Scientist: The feature that catches my eye on this site is a tryptophan on an exposed loop, with arginines and an aspartate close by and a second loop tryptophan across the site. The target is 2-amino-4-hydroxy-6-hydroxymethyldihydropteridine pyrophosphokinase, an enzyme of folate synthesis. The binder is an 81-residue helical miniprotein.
Target sequence: MKTVYLGLGSNIGERIAYIEEAVKCIKEIRNTEFETASRLYETEPWGVTSENNYLNCVVKIRTSLKAEELMTEVKQLEKKLGRTENIRWSDREIDIDILFYGDEIVRNETVIIPHSFIEKRKFVLVPLSEIAGDFIHPELNKSIRDLLNETDDKLKVEPYKTVKI
Starting binder: SREKRIFEELLRIYREFKENGGDLKDLAEKFLRALGDDISPEELKKIVKKYGGEDFEEAFEVFVEADWFASRYGREIRRRR

Modelled complex:
């Protein structure tokens, strides 16, 4: 089985509820075991104030699905959970991204893994460092903790309430 | 065609960013400006598949980044226009 980190985010509607339902559905993915999730974090948008900030977390799972199969499951969950009409292609009730799939580097028509620019994104690095600080990025050969300490990203990322997932 | 010009512009922006580095916010703004209001994420995915050719892997990276930017920052950037 492969250790996988998924990034979850929501910036519209009942953000906590969307993330909680996504975690519940992830626990039910075939051939997959849930291990843990980070806390929820709130991130300011780039440049301008938004009415809704993003809520983000990271989920750790183990799976025997191939990377492409897992991507298919994840995209089906996004559609299932985002059944609300989305006229604006920039807004989503829930995003679920594969950040890492073991230490593999995969680039094909279906997946890009590791996810691009993790080292520039505190909204990924902060929750990821909580549960995987010692994990080594397979392309950059640095721990997540080191990437967080070195990042140029100035965006404010703070724990959001004390709600456990 | 218009689709081909959009694809080539996104790929140029992405390659310049990878080569020169810079601020992801600037990359996001350039991507969303190049996409305009007319191209949905689904349409962009089709454009990337159609025009990627031998550069398909890099072209698909462009789609993934544009989709992330659109989903997380598009409302903010478009409001300022």

Colleague: That loop tryptophan is the target's Trp89, and the second is Trp46. In the starting model, binder residues Leu35, Pro41 and Ala70 lie against Trp89, while helix 4 supplies most of the interface. Keep in mind that every verdict on binding here is read from a computed interface, and the structures are modelled too; nothing has been measured.

Scientist: Start with alanine in place of Gly52 on helix 3, which has no steady target contact, and arginine in place of Ser71 on helix 4. Ser71 rests on Arg92, and its backbone hydrogen-bonds to Tyr54. Is this pair likely to strengthen binding?

Colleague: Yes, likely; the variant is predicted to bind better and becomes the running best. Arg71 forms salt bridges with Asp95 and Asp97, though it also sits near the like-charged Lys75 and Arg92. Pairing with the two aspartates plausibly helps, but the substitutions came together, so neither earns sole credit.

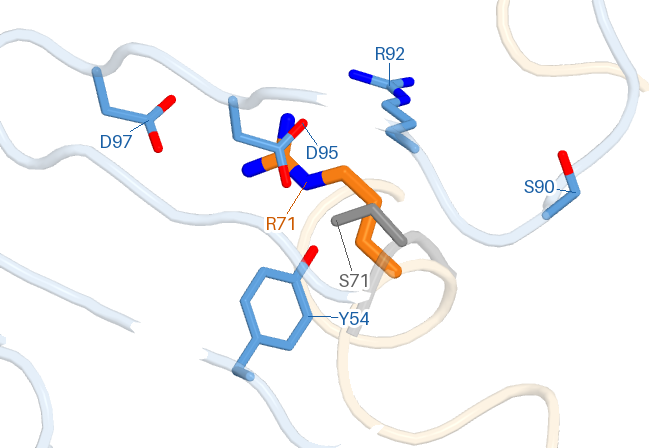
Arginine in place of Ser71, with target residues Tyr54, Ser90, Arg92, Asp95 and Asp97; the old side chain is gray, the new one orange and the target blue. Throughout, dashed lines are the polar contacts of just the one model drawn; some don't hold up in repeat predictions, and the text doesn't count them.

Scientist: Next, valine in place of Ala34 on helix 2, threonine in place of Ser40 in a loop, and alanine in place of Val64 on helix 4. Ala34 touches nothing on the target, Ser40 grazes Asn86 and Trp89, and Val64 grazes Ile112 and His115. After these three, is the binder predicted to hold the target more or less avidly?

Colleague: More avidly, it seems, so the prediction carries all three forward. Ala64 now rests firmly on Ile112, Thr40 only grazes Arg88 and Trp89, and Val34 still touches nothing. Elsewhere, binder Lys45 and Lys49 settle against Glu109, while Ile39 loses a backbone hydrogen bond to Trp89. The smaller residue at 64 may let the helix sit better there, but nothing isolates it.

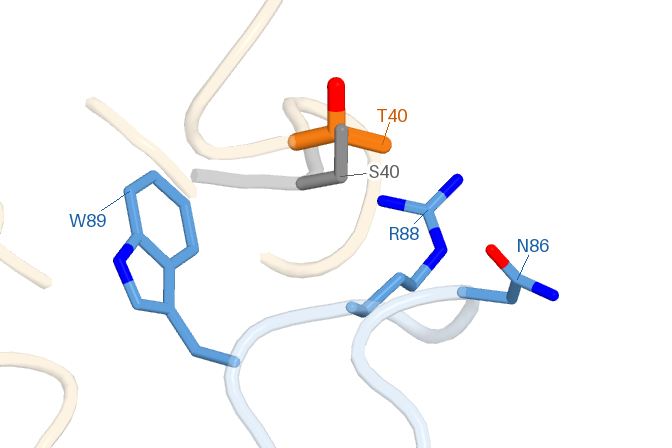
Threonine in place of Ser40, with target residues Asn86, Arg88 and Trp89.

Scientist: I'd welcome your opinion on isoleucine in place of Glu29 on helix 2, with leucine in place of Ala70 and glutamate in place of Arg80, both on helix 4. Glu29 grazes Trp46, Ala70 lies on Trp89, and Arg80 lies on Trp46. Does the trio push the predicted affinity up or down?

Colleague: Down, and the running best stays. Leu70 keeps its place on Trp89, but Ile29 and Glu80 make no steady contact. Losing Arg80's cover of Trp46 may contribute, though the three can't be separated.

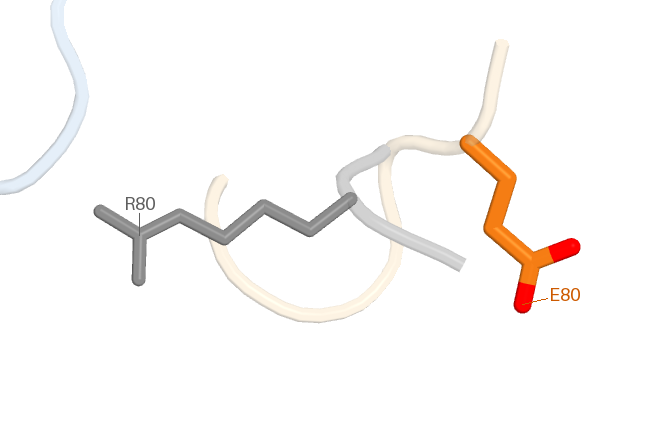
Glutamate in place of Arg80, with the old binder laid onto the new pose; no target residue is close enough to be drawn.

Scientist: Now a single substitution on helix 4: tyrosine in place of Glu65. The glutamate makes a salt bridge with Arg121 and rests on Ser116 and Phe117. Is it true that this would leave the predicted binding unaffected?

Colleague: No, binding would drop, and by a large margin in the prediction. The running best stands. The model can't place this variant reliably, so its new contacts are unknown. What is certain is that tyrosine lacks the negative charge that paired with Arg121, a likely part of the problem.

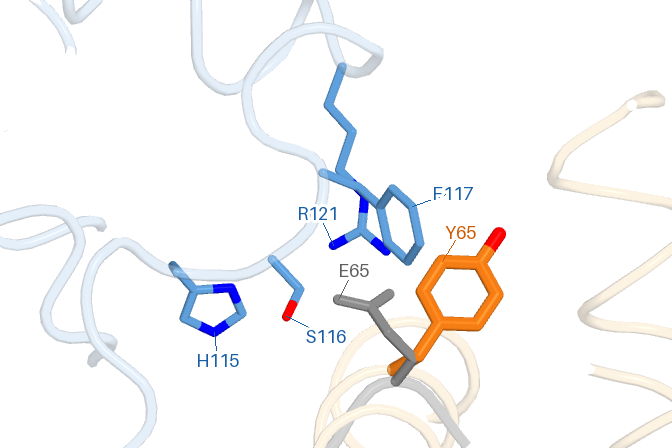
Tyrosine in place of Glu65, with target residues His115, Ser116, Phe117 and Arg121.

Scientist: Could you say whether tryptophan in place of Phe60, tyrosine in place of Phe63 and lysine in place of Asp67 are favourable together? All are on helix 4. Phe60 packs on Asn108 and Glu109, Phe63 has no steady contact, and Asp67 hydrogen-bonds to Trp89.

Colleague: Favourable, by the prediction, and this is the new running best. Trp60 covers the same two residues, Tyr63 still touches nothing, and Lys67 now lies along Trp89. Ile39 regains its backbone hydrogen bond to Trp89, and Lys45 forms a salt bridge with Glu109; against that, Trp68 loses a hydrogen bond to Asp97. The added opposite-charge pair at Glu109 may help, but credit belongs to the group.

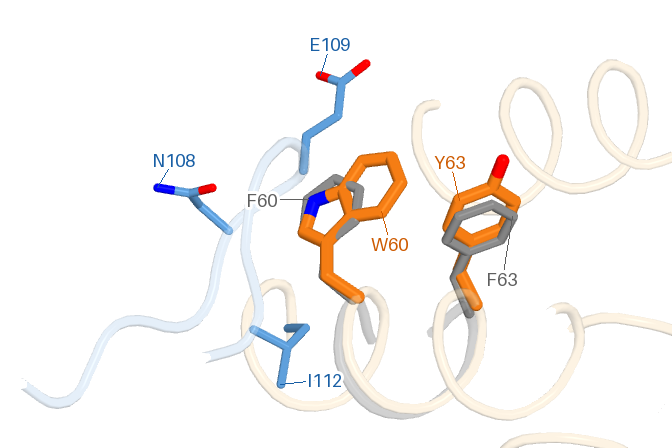
Tryptophan in place of Phe60 and tyrosine in place of Phe63, with target residues Asn108, Glu109 and Ile112.

Scientist: Then three more on helix 4: glutamate in place of Phe56, asparagine in place of Trp68, leucine in place of Ala70. Phe56 grazes Arg107, Trp68 packs on His115, Arg121 and Phe123, and Ala70 lies on Trp89. Is this set likely to strengthen binding?

Colleague: No, probably neutral, so the running best is kept. Asn68 gives up the broad packing for a hydrogen bond to His115, Leu70 stays on Trp89, and Glu56 has no steady contact. Lys25 also gains a hydrogen bond to the backbone of Trp46. These gains may offset the lost aromatic surface.

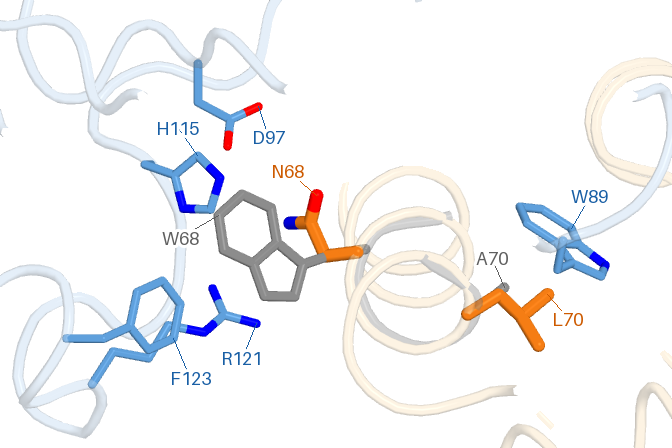
Asparagine in place of Trp68 and leucine in place of Ala70, with target residues Trp89, Asp97, His115, Arg121 and Phe123.

Scientist: Take tyrosine in place of Gly22, a loop residue whose backbone hydrogen-bonds to Lys120, and glutamine in place of Arg71, which bridges to Asp95 and Asp97. Would you expect the binder to grip the target more or less avidly?

Colleague: Less avidly, by the prediction; the running best remains. Tyr22 loses the Lys120 contact, and Gln71 rests only on Arg92. Glutamine has no charge to pair with the aspartates, a likely cost, though the change at 22 could share the blame.

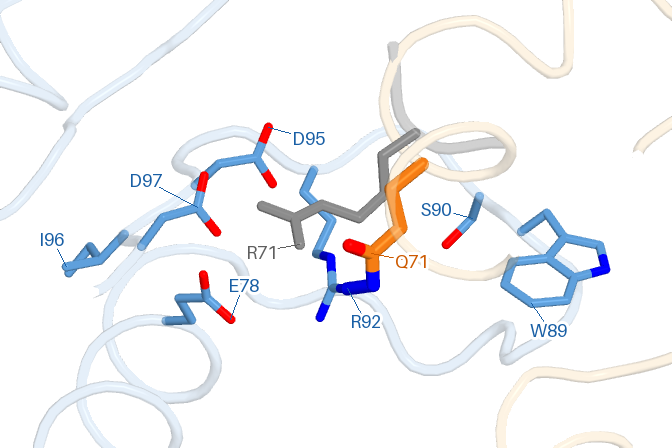
Glutamine in place of Arg71, with target residues Glu78, Trp89, Ser90, Arg92, Asp95, Ile96 and Asp97.

Scientist: And aspartate in place of Arg33 on helix 2, isoleucine in place of Val48 on helix 3, and glutamate in place of Arg80? The first two positions have no steady contact; Arg80 packs on Trp46. Does this push the predicted affinity up or down?

Colleague: Neither direction, it seems, and the running best stays. None of the new residues has a steady target contact. Lys45 leaves Glu109, while Ala28 moves onto Trp46, which may partly make up for Arg80.

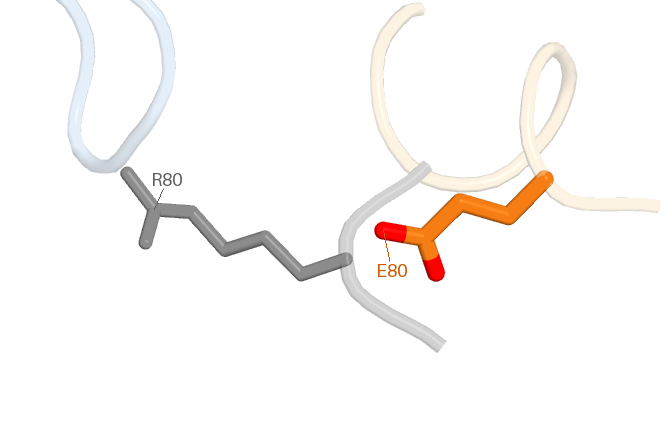
Glutamate in place of Arg80, with the old binder laid onto the new pose; no target residue is close enough to be drawn.

Scientist: Consider valine in place of Leu35, which packs on Trp89 from helix 2, and arginine in place of Lys49, which bridges to Glu109 from helix 3. Is it true that the predicted binding would be unaffected?

Colleague: Yes, essentially unaffected in the prediction, so nothing is carried forward. Val35 still covers Trp89 and Arg49 still bridges to Glu109, although Lys45 loses its own bridge there. Both swaps keep the character of the side chain, which probably explains the tolerance.

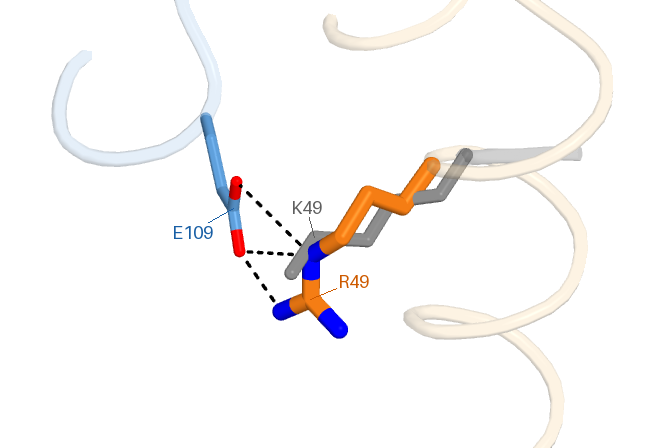
Arginine in place of Lys49, with target residue Glu109.

Scientist: Asparagine in place of Trp68 and leucine in place of Ala70 return, now with glutamate in place of the binder's Lys46 on helix 3. Lys46 has no steady contact; the other two pack as before. Is this favourable?

Colleague: Unfavourable, by the prediction; the running best stays. Asn68 again hydrogen-bonds to His115 and Leu70 stays on Trp89, but Tyr73 leaves Pro45 and Arg80 leaves Trp46. The same pair looked neutral alongside Glu56, so Glu46 is a suspect, yet it touches nothing and the contacts don't show why.

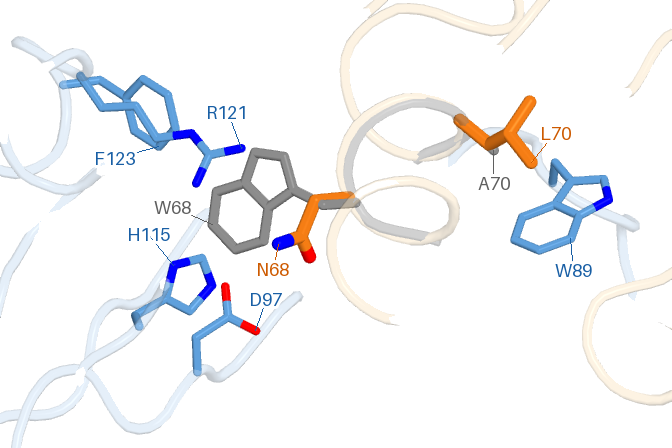
Asparagine in place of Trp68 and leucine in place of Ala70, with target residues Trp89, Asp97, His115, Arg121 and Phe123.

Scientist: One substitution alone: leucine in place of Phe69 on helix 4, which only grazes Arg121. Is it likely to strengthen binding?

Colleague: Yes, likely, and it becomes the running best. Leu69 grazes Arg121 just as lightly, so its own contact explains nothing. Around it, Lys18 reaches Phe117, Ala64 returns to Ile112 and Ala66 meets Trp89, while Tyr73 leaves Pro45. A small shift in how the binder sits may be the reason.

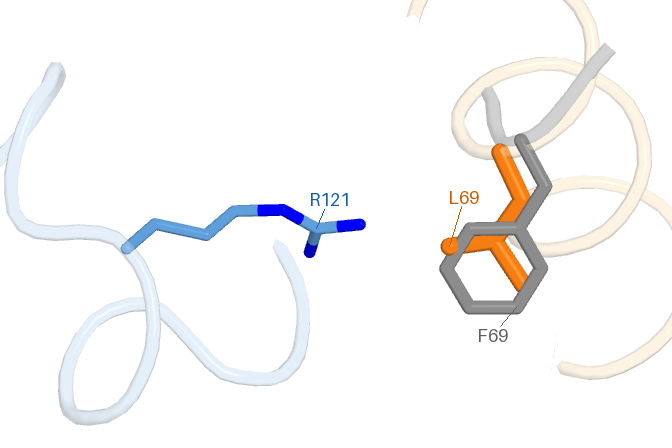
Leucine in place of Phe69, with target residue Arg121.

Scientist: Now leucine in place of Phe56, which grazes Arg107, and phenylalanine in place of Tyr73, which packs on Trp46. Is the predicted binding more or less avid?

Colleague: Less avid, it seems, and by a wide predicted margin. The running best holds. Phe73 still packs on Trp46, and Leu56 loses only a slight contact. The contacts don't account for so large a fall. Glutamate at 56 was tolerated in earlier company, which casts some suspicion on losing the tyrosine's hydroxyl, but no variant tests it alone.

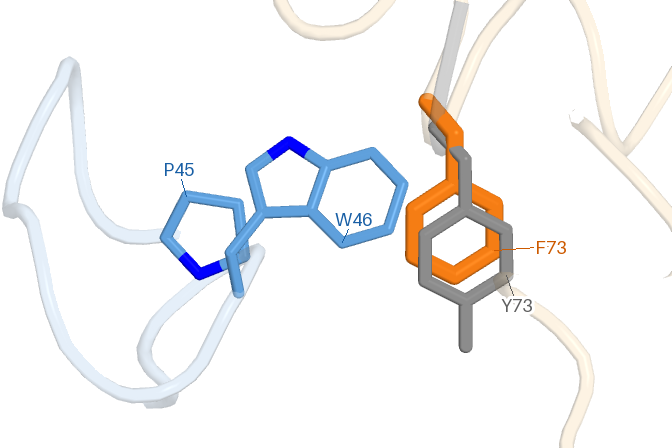
Phenylalanine in place of Tyr73, with target residues Pro45 and Trp46.

Scientist: What about glutamine in place of Glu29, phenylalanine in place of Glu61 and valine in place of Ala64? Glu29 grazes Trp46, Glu61 bridges to Arg107 and packs on Ile112, and Ala64 packs on Ile112. Predicted affinity up or down?

Colleague: Down, and far down; the running best stays. Phe61 packs on Arg107, Ile112 and Ser116, and Val64 keeps Ile112, but Gln29 has no steady contact. An uncharged ring can't replace the salt bridge to Arg107, a probable part of the loss in this mixed set.

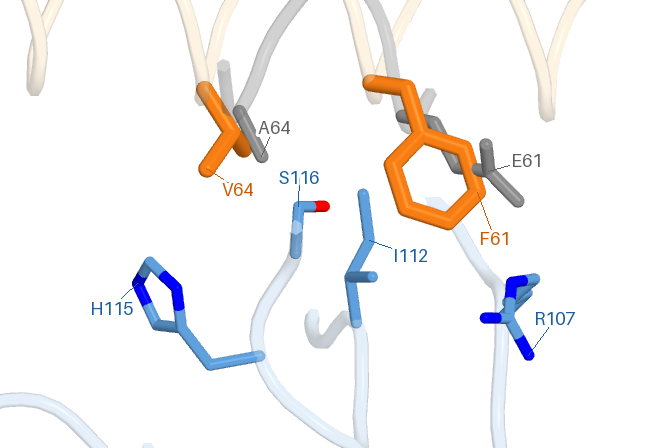
Phenylalanine in place of Glu61 and valine in place of Ala64, with target residues Arg107, Ile112, His115 and Ser116.

Scientist: Back to Glu65, bridged to Arg121 and packed on Phe117: arginine in its place, plus glutamine in place of Glu76, which packs on Trp46. Would the predicted binding be unaffected?

Colleague: No, binding would drop sharply, by the prediction, and the running best is unchanged. Arg65 hydrogen-bonds to Ser116 but sits near Arg107, like charge to like. Gln76 keeps Trp46 and even hydrogen-bonds to it. The reversed charge at 65 is the likelier culprit, since tyrosine there also did badly by itself.

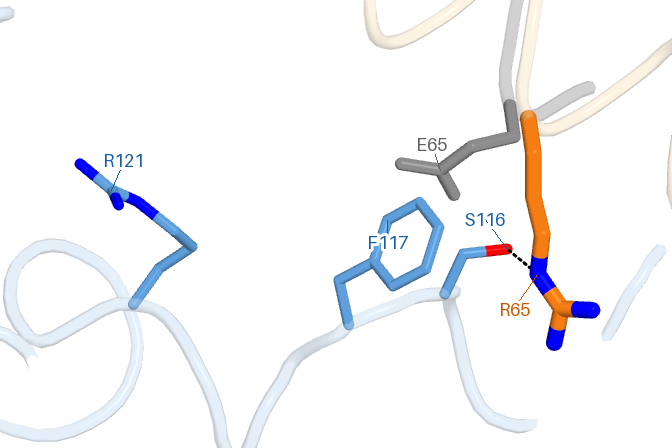
Arginine in place of Glu65, with target residues Ser116, Phe117 and Arg121.

Scientist: Valine in place of Leu24 on helix 2, which packs on Phe117, Lys120 and Arg121, and valine in place of Ala66, which lies on Trp89. Favourable?

Colleague: Unfavourable, with a large predicted loss. Val66 stays on Trp89, but Val24 has no steady contact left. The shorter side chain probably falls short of that patch, though the pair isn't separated.

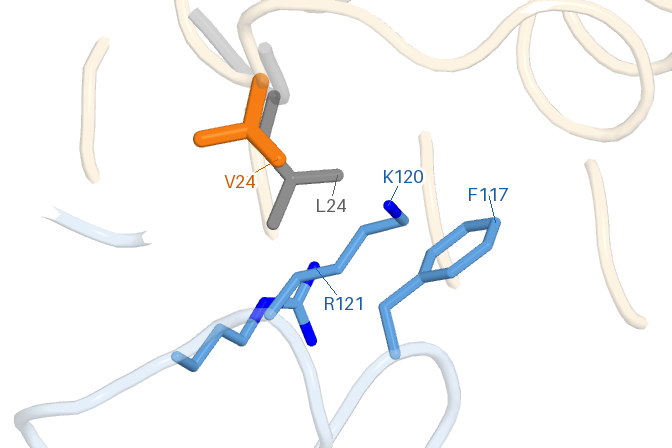
Valine in place of Leu24, with target residues Phe117, Lys120 and Arg121.

Scientist: So which design finishes on top?

Colleague: The one with leucine at 69, built on the three earlier gains. It is predicted to bind far better than the start.
Final binder: SREKRIFEELLRIYREFKENGGDLKDLAEKFLRVLGDDITPEELKKIVKKYAGEDFEEAWEVYAEAKWLARRYGREIRRRR

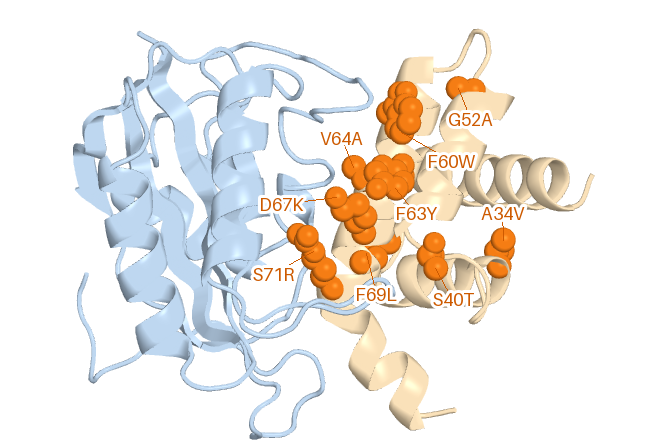
The whole final complex, with the target pale blue, the binder pale orange and the side chains that differ from the start shown as orange spheres.

Scientist: What does this target want from a binder, then?

Colleague: The predictions favor a helix that matches charge to charge between greasy contacts. Glu65 is the clearest case: keep an acid facing Arg121, since both replacements fared far worse, one of them on its own. Glu61 facing Arg107 looks similar, and Arg71 suits Asp95 and Asp97, though those were tested only in company. At 49, either lysine or arginine serves Glu109.

For the greasy patches, Leu24 seems to need its full length over Phe117, while 35 accepts leucine or valine against Trp89. Small alanines at 64 and 66 look safer than valine, though only mixed sets say so, and leucine at 70 never brought a gain. Keep Tyr73 on Trp46, with the reason left open. Leucine at 69 is the one gain seen in isolation, even though it barely meets the target.

Avoid placing positive charge near Arg107 and Arg121, or trading a salt bridge for a neutral side chain. Arg80 and Trp68 are less settled: their replacements looked neutral in one set and harmful in another.